# Side-chain changes in a minibinder against a mucin binding domain-containing protein

The target is the mucin binding domain-containing protein of Lactobacillus helveticus.

Target sequence: MAETSENPETETQEAVINFIDLDQNGKQLTSSGVLRGMPGESINDLYSSEIPLKVIKKAGYKVVFNNFDIPGVTQRFSNNKVMIQIFTIGLSKKDSTEGNN

Starting binder: QFLEIDLSGFSEKLQKVAEPIIKNIEKVLKKEVKKSGSKSESEFIRIYIKLVFKFLKKFKKDFPSPEDYKEFLALLFSNPAVQQLMKFLLRILQ

The predicted pose of the binder on its target:
């Protein structure tokens, strides 16, 4: 438990990778849970989406967008203490709306 | 006080569809934040997800293509967009 919230520079930052079902209004399929680290540290070094994505893809889902695993980008804990970082991976079994609207 | 989500990378057609959706999300978020008074950042994100899908379902056919719809979804859930959302909500709570 943090002793005080007045010293954001001395406390860890929080991040979550969220896996959502786009066919069910963003219902959470799974998450990384809360990841903690110091500003500037690599989140990608602490967490790999590979294992949960392998399971989710075997269940028939396709990745529509992935805001965590971006080629050439290292996701890092920010120094914006007041806001948890949320990285979202959007998944769908239908890839697009039926009927091509 | 609008959500400062950067749409400049989108086509003019996509911007015209996206702008009213963002404004509607902003309007309803203002009401929900004022009602809650004590909601955590995690609860605000859950409310945001709910509102995004509520309005996107309503306007899905207005998107120029399915790819534009997916691109807008990706933007709304990008870390910069979520950070702008939280800054907006914190300003409202003051």
């Amino acid at each position: 438990m943090a002793e005080t919230s007045e010293n954001p520079e001395t406390e860890t930052q929080e991040a979550v990778i969220n896996f959502i079902d786009l066919d069910q209004n963003g219902k959470q399929l799974t998450s990384s849970g809360v990841l903690r680290g110091m500003p500037g540290e690599s989140i990608n070094d602490l967490y790999s989406s590979e294992i949960p994505l392998k399971v989710i893809k075997k269940a028939g889902y396709k990745v529509v967008f992935n805001n965590f695993d971006i080629p050439g980008v290292t996701q890092r804990f920010s120094n914006n203490k007041v806001m948890i970082q949320i990285f979202t991976i959007g998944l769908s079994k239908k890839d697009s709306t039926e009927g091509n609207n | 006080q609008f959500l400062e989500i950067d749409l400049s990378g989108f086509s003019e057609k996509l911007q015209k569809v996206a702008e009213p959706i963002i404004k509607n999300i902003e309007k309803v978020l203002k009401k929900e934040v004022k009602k809650s008074g004590s909601k955590s950042e995690s609860e605000f994100i859950r409310i945001y997800i709910k509102l995004v899908f509520k309005f996107l379902k309503k306007f899905k056919k207005d998107f120029p293509s399915p790819e534009d719809y997916k691109e807008f979804l990706a933007l709304l859930f990008s870390n910069p967009a979520v950070q702008q959302l939280m800054k907006f909500l914190l300003r409202i709570l003051q």

All structures and binding outcomes here are computational estimates, and none has been measured.

## Trial 1: Lys70Met and Leu73Phe

Could these changes in binder helix 3 boost affinity over the starting design, the first reference?

Prediction: No, they likely reduce binding. In the reference, Lys70 lies against target Val64 and forms a salt bridge with target Asp95, while Leu73 meets target Leu22 and Phe65. The variant cannot be placed reliably, so crowding by the larger phenylalanine is only a possibility.

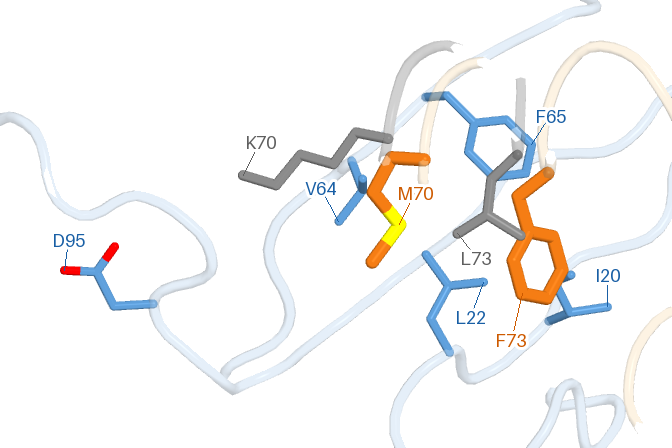
Lys70Met and Leu73Phe near target Leu22, Val64, Phe65 and Asp95, with old side chains gray, new ones orange and target residues blue. These views use one predicted model apiece and draw its polar contacts as dashes; the text goes by what most predictions agree on, which may be fewer bonds.

## Trial 2: Phe53Leu, Lys57Tyr and Leu73Ile

Would this variant bind less well than the reference?

Prediction: Yes, far less well. On binder helix 2, Phe53 covers target Leu22, Asn25 and Gly26, and Lys57 grazes that asparagine. Binder Leu73 also touches target Leu22, so reshaping both hydrophobic side chains may loosen the fit around this loop. No dependable structure emerges to test that idea.

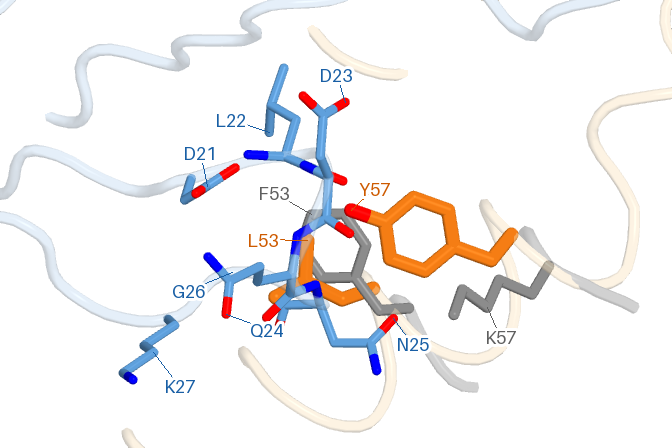
Phe53Leu and Lys57Tyr overlaid on the reference pose, beside target Leu22, Asn25 and Gly26.

## Trial 3: Gln83Val and Lys87Tyr

Suppose binder helix 4 carried these changes. Would it make a poorer binder?

Prediction: Yes, a poorer one. Binder Gln83 and Lys87 both rest against target Met83. A short, branched valine and a rigid ring may follow the methionine less readily than these flexible chains do, though the new contacts are uncertain.

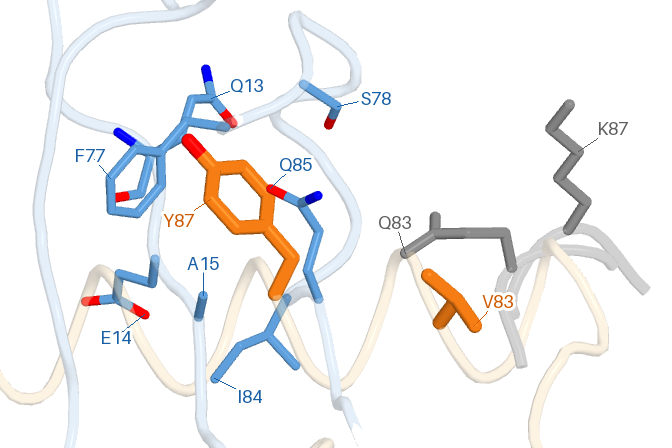
Gln83Val and Lys87Tyr overlaid on the reference pose, with target residues including Gln13, Glu14, Ile84 and Gln85.

## Trial 4: Ala74Tyr and Ser78Glu

Is this variant expected to keep, gain or lose binding?

Prediction: It is likely to lose a great deal. Binder Ala74, in helix 3, sits against target Phe65 while its backbone hydrogen-bonds to target Asn67, which the binder's loop residue Ser78 brushes. Such a close approach may leave no room for tyrosine, but the variant has no trustworthy pose and glutamate could also contribute.

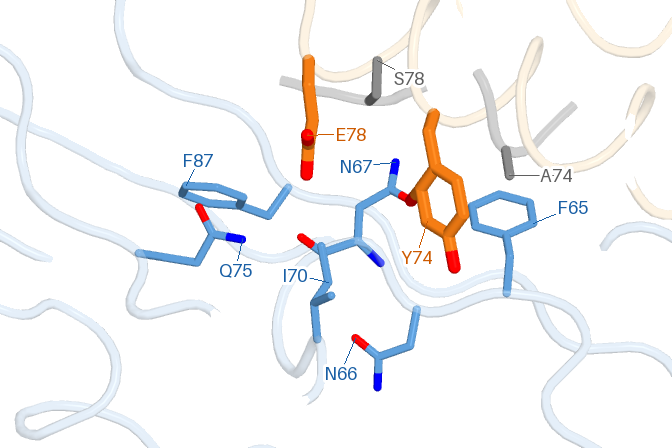
Ala74Tyr and Ser78Glu near target Phe65, Asn66 and Asn67.

## Trial 5: Lys70Glu and Phe77Tyr

Would these helix 3 changes disrupt binding?

Prediction: Yes, severely. Binder Phe77 nestles among target Ile20, Phe65 and Thr88, with a backbone hydrogen bond to target Asn67. Tyrosine might bury a hydroxyl in this largely nonpolar patch, while glutamate at binder position 70 could repel target Asp95. With no clear bound arrangement, both remain inferences.

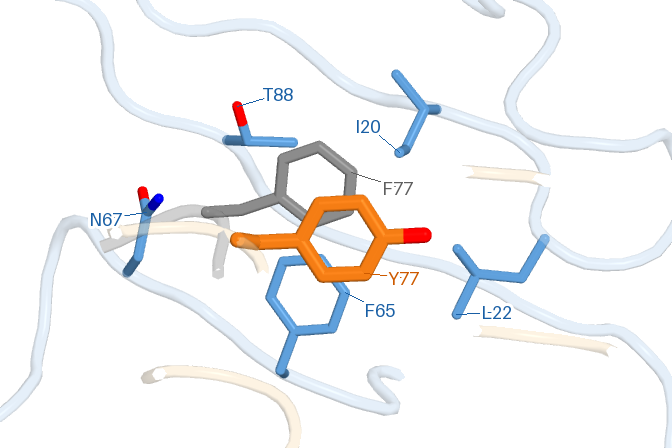
Phe77Tyr among target Ile20, Phe65, Asn67 and Thr88.

## Trial 6: Glu41Gln, Ile49Val and Lys87Arg

Do these changes make the binder bind better?

Prediction: No, it binds worse. In binder helix 2, Glu41 contacts target Met83 and Ile84, hydrogen-bonding to the latter's backbone, and Ile49 covers target Gly26. Binder Lys87 also meets target Met83. Each replacement is conservative, and without a reliable model of the complex the loss is unexplained.

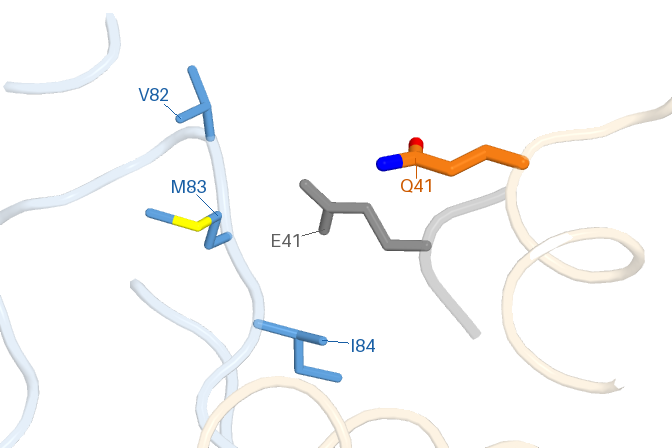
Glu41Gln overlaid on the reference pose, beside target Val82, Met83 and Ile84.

## Trial 7: Lys70Ile

Could Lys70Ile alone boost affinity for the target?

Prediction: Yes, it likely boosts binding greatly. Isoleucine keeps the contact with target Val64 and gives up the salt bridge to target Asp95. A branched hydrocarbon appears to suit the valine better than lysine's mobile chain, and the charge pair seems dispensable. This variant becomes the reference.

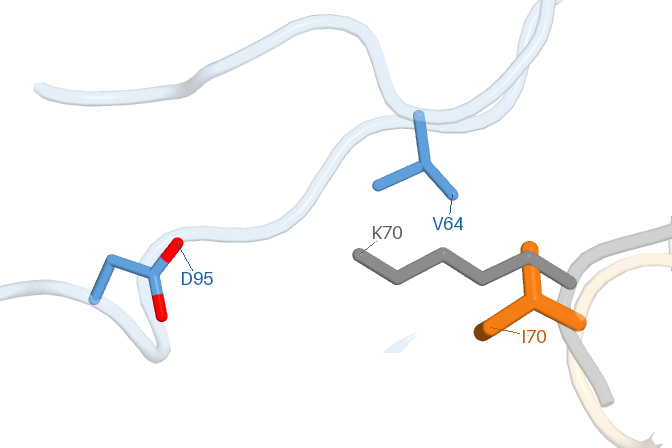
Lys70Ile with target Val64 and Asp95.

## Trial 8: Glu41Tyr and Ala74Phe

Would adding these two rings leave the design binding less well than the new reference?

Prediction: Yes, much less well. Binder Glu41 lies against target Met83 and Ile84, and Ala74 against target Phe65. Where the rings would settle is unresolved. A second loss involving an aromatic at binder position 74 suggests limited space there, although neither trial isolates it.

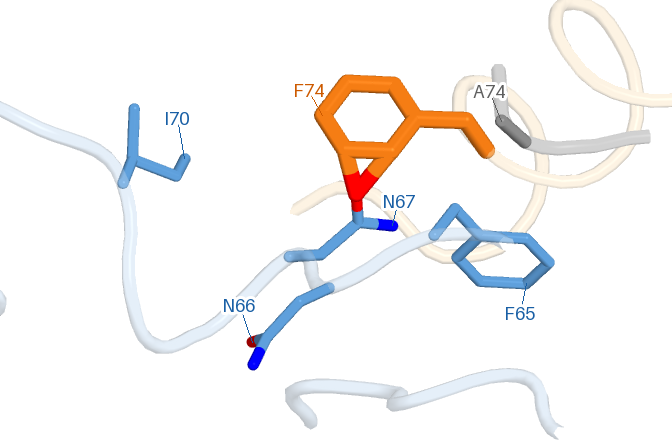
Ala74Phe near target Phe65, Asn66, Asn67 and Ile70.

## Trial 9: Ile5Val, Glu41Pro and Phe77Leu

Suppose these three changes were present. Would the design become a poorer binder?

Prediction: Yes, a far poorer one. Binder Ile5, in a loop, has no lasting target contact. Proline could disturb helix 2 near target Met83 and Ile84, and leucine may underfill the patch formed by target Ile20, Phe65 and Thr88. The variant's placement is too uncertain to tell.

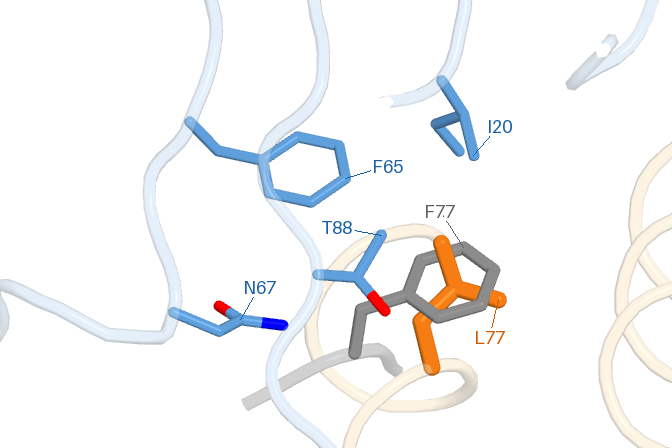
Phe77Leu among target Ile20, Phe65, Asn67 and Thr88.

## Trial 10: Asn79Pro and Met86Gln

Should these helix 4 changes bring a gain, a loss or no shift in binding?

Prediction: A large gain is likely. Binder Pro79 forfeits asparagine's hydrogen bonds to target Gln75 and the Asn67 backbone, but rests on target Asn67 and still meets Phe87. Binder Gln86 retains contact with target Met83 and adds a hydrogen bond to the target Ile84 backbone. Binder Lys87 also gains contact with target Met83 as binder Glu41 loses it.

Proline may steady the start of the helix, while glutamine's amide supplies a polar partner that methionine lacks. Their contributions cannot be separated, and both enter the reference.

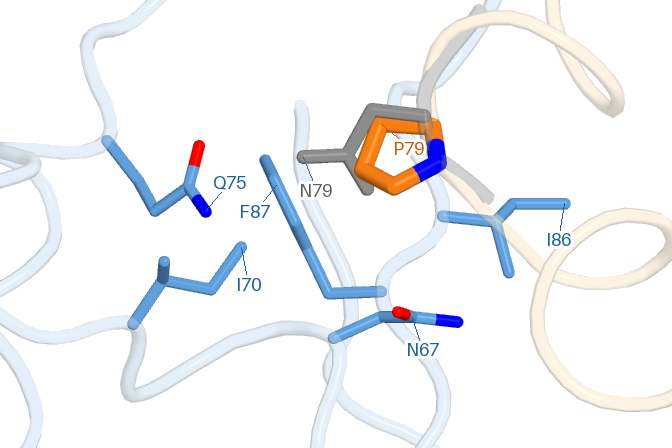
Asn79Pro near target Asn67, Gln75 and Phe87.

## Trial 11: Ile70Val and Val82Gln

Would this pair disrupt binding?

Prediction: Yes, binding weakens. Binder Val70 still reaches target Val64, with one carbon fewer. In helix 4, binder Val82 sits against target Ile86, whereas Gln82 only skims it. Reduced hydrophobic contact at either site could account for the loss.

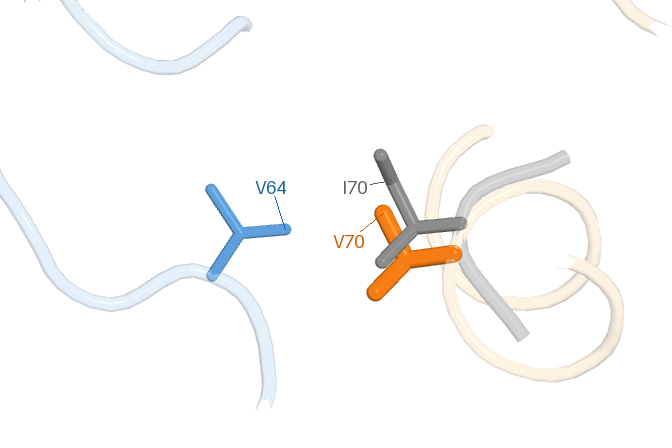
Ile70Val beside target Val64.

## Trial 12: Phe53Ile, Pro66Lys and Ala81Thr

Does this combination make the binder bind better?

Prediction: Yes, binding goes up. Binder Ile53 keeps target Leu22 and Asn25 but releases Gly26. Binder Lys50 now meets target Asn25, and Pro79 leaves target Asn67. Binder positions 66 and 81, in helices 3 and 4, make no persistent target contact before or after. Isoleucine may fit the target loop better, but indirect effects of the other two are possible. All three join the reference.

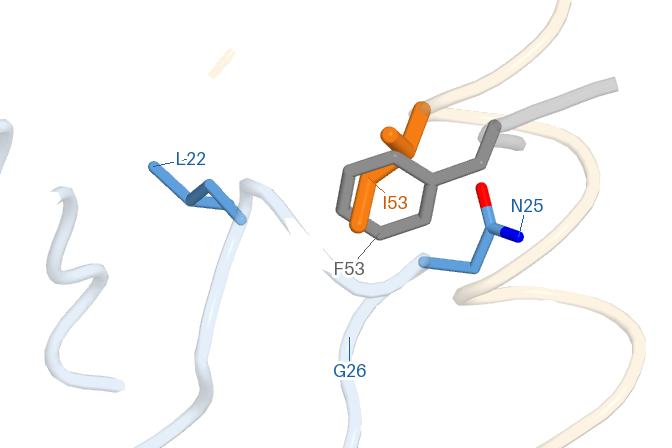
Phe53Ile beside target Leu22, Asn25 and Gly26.

## Trial 13: Ile49Ala, Lys66Phe and Phe77Trp

Could these changes strengthen binding?

Prediction: No, they likely reduce it sharply. The binder adopts a different pose. Its Trp77 abandons the target Phe65 patch for target Tyr47, Ile51 and Pro52, hydrogen-bonding to the Ser48 backbone. Binder position 49 trades target Gly26 for Ile51, and binder Phe66 finds target Ala59 and Tyr61. Tryptophan may be too large for the original site, and new contacts need not compensate for old ones.

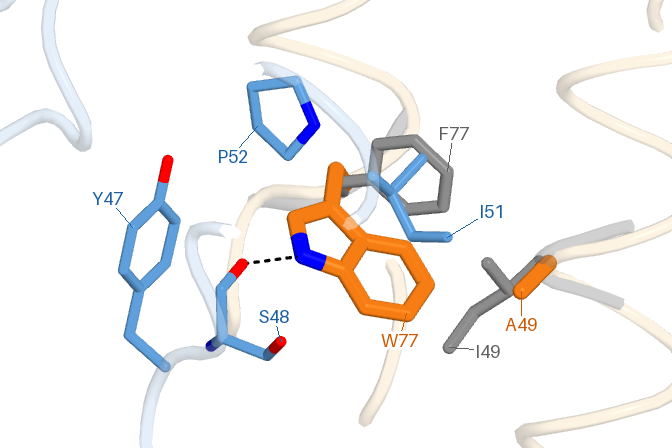
Phe77Trp and Ile49Ala near target Tyr47, Ser48, Ile51 and Pro52, with the reference binder overlaid on the variant's pose.

## Trial 14: Ala74Thr, Phe77Thr and Gln83Val

Would this variant hold the target less well than the reference does?

Prediction: Yes, far less well. Binder Thr74 preserves alanine's contacts. Thr77 keeps target Phe65 and adds a hydrogen bond to target Asn67, but loses Ile20 and Thr88, while binder Val83 scarcely reaches target Met83. Elsewhere, binder Ile45 and Pro79 pick up target Ile86 and Asn67 respectively, and binder Ile49 loses target Gly26. The extra hydrogen bond seems a poor exchange for the missing nonpolar packing.

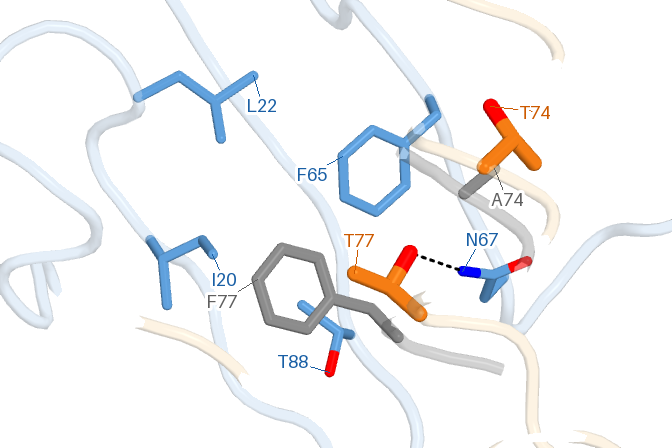
Phe77Thr and Ala74Thr near target Ile20, Phe65, Asn67 and Thr88.

## Trial 15: Ser78Thr

Suppose the binder's loop carried Ser78Thr. Would binding be poorer?

Prediction: No, about as good as before. Both side chains only brush target Asn67, so the added methyl group apparently has little to engage. The reference keeps serine.

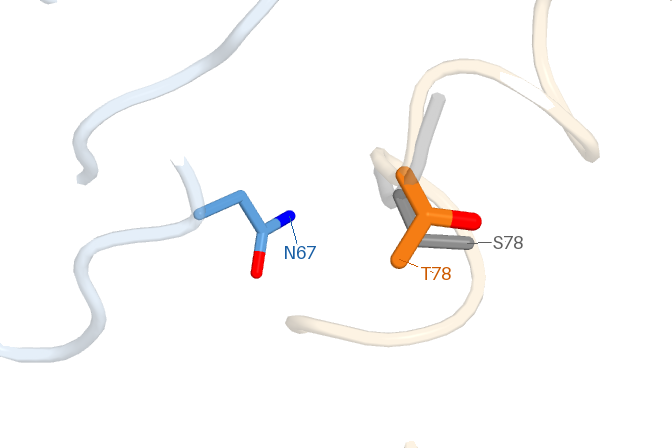
Ser78Thr beside target Asn67.

## Trial 16: Ile53Tyr and Lys54Tyr

With these tyrosines in helix 2, is the binder expected to keep, gain or lose binding?

Prediction: It is likely to lose heavily. Binder Tyr53 still contacts target Leu22 and Asn25, position 54 stays without a regular partner, and binder Gln86 even gains target Ile86. These contacts do not explain the drop.

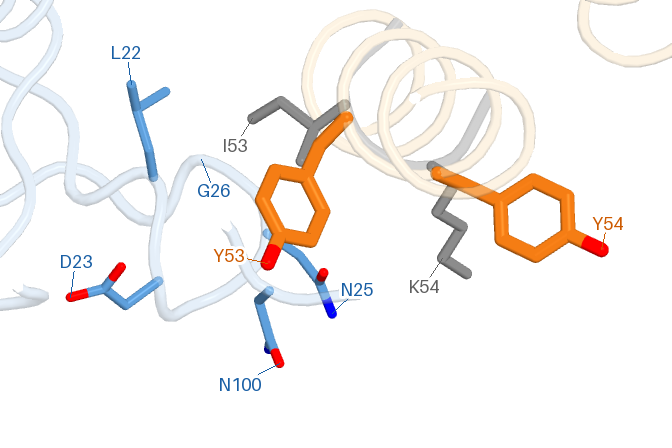
Ile53Tyr and Lys54Tyr near target Leu22, Asp23, Asn25 and Gly26.

## Trial 17: Lys54Arg and Lys87Glu

Would replacing these lysines disrupt binding?

Prediction: No, binding looks undisturbed. Binder Arg54 makes only glancing contact with target Asn25, and Glu87 leans on target Met83 as lysine does. Tolerance of the reversed charge suggests that this contact uses the side chain's carbon stem. Neither change is carried forward.

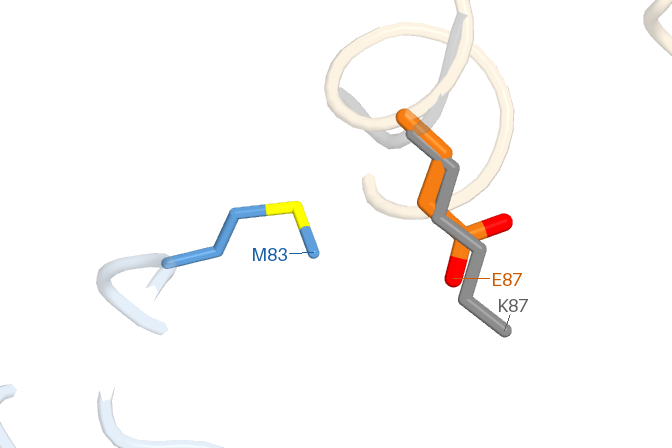
Lys87Glu beside target Met83.

## Trial 18: Ile45Gln, Ile70Leu and Phe77Ile

Do these changes improve binding?

Prediction: No, it becomes far worse. In the reference, Ile45 in binder helix 2 grazes target Ile86, Ile70 meets target Val64, and Phe77 spans target Ile20, Phe65 and Thr88. The variant has no convincing pose. Shape may matter as well as hydrophobicity at binder positions 70 and 77, though the polar glutamine could share responsibility.

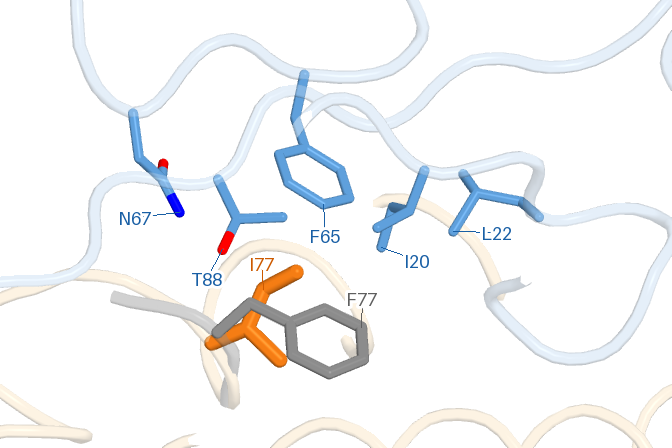
Phe77Ile among target Ile20, Phe65, Asn67 and Thr88.

## The design with Phe53Ile, Pro66Lys, Lys70Ile, Asn79Pro, Ala81Thr and Met86Gln

The best design overall comes from trial 12 and includes the changes from trials 7 and 10. Its interface is modelled with confidence, and it is predicted to bind far better than the start.

Final binder: QFLEIDLSGFSEKLQKVAEPIIKNIEKVLKKEVKKSGSKSESEFIRIYIKLVIKFLKKFKKDFPSKEDYIEFLALLFSPPTVQQLQKFLLRILQ

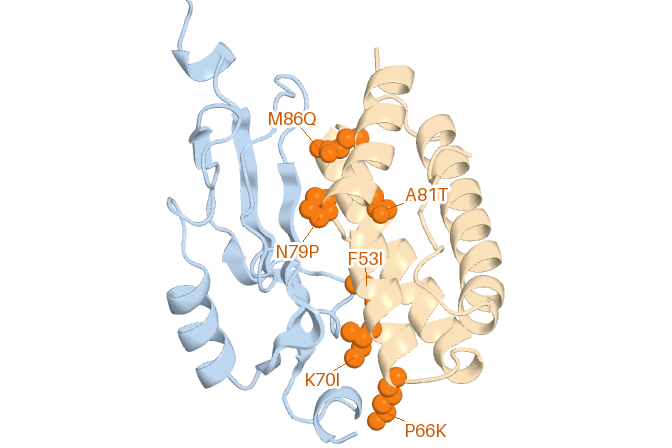
The whole final complex, with the target pale blue, the binder pale orange and side chains that differ from the start as orange spheres.

## What this target wants from a binder

The predictions favor a hydrophobic face on binder helix 3: Ile70 against target Val64, Leu73 and a small Ala74 against target Phe65, and Phe77 across target Ile20, Phe65 and Thr88. The backbone at binder positions 74 and 77 hydrogen-bonds to target Asn67. Only Lys70Ile shows a predicted benefit in isolation.

On helix 4, they favor Pro79 against target Phe87, nonpolar Val82 against target Ile86, and Gln86 bonding to the target Ile84 backbone. Long, flexible side chains at binder positions 83 and 87 flank target Met83, with either charge tolerated at 87. On helix 2, Ile49, Lys50 and Ile53 cover the target loop from Leu22 to Gly26, and binder Lys57 hydrogen-bonds to the target Leu22 backbone.

The predictions argue against replacing binder Phe77, enlarging Ala74, shortening Gln83, or trimming Ile70 while making Val82 polar. Each of these cautions rests on changes made in combination.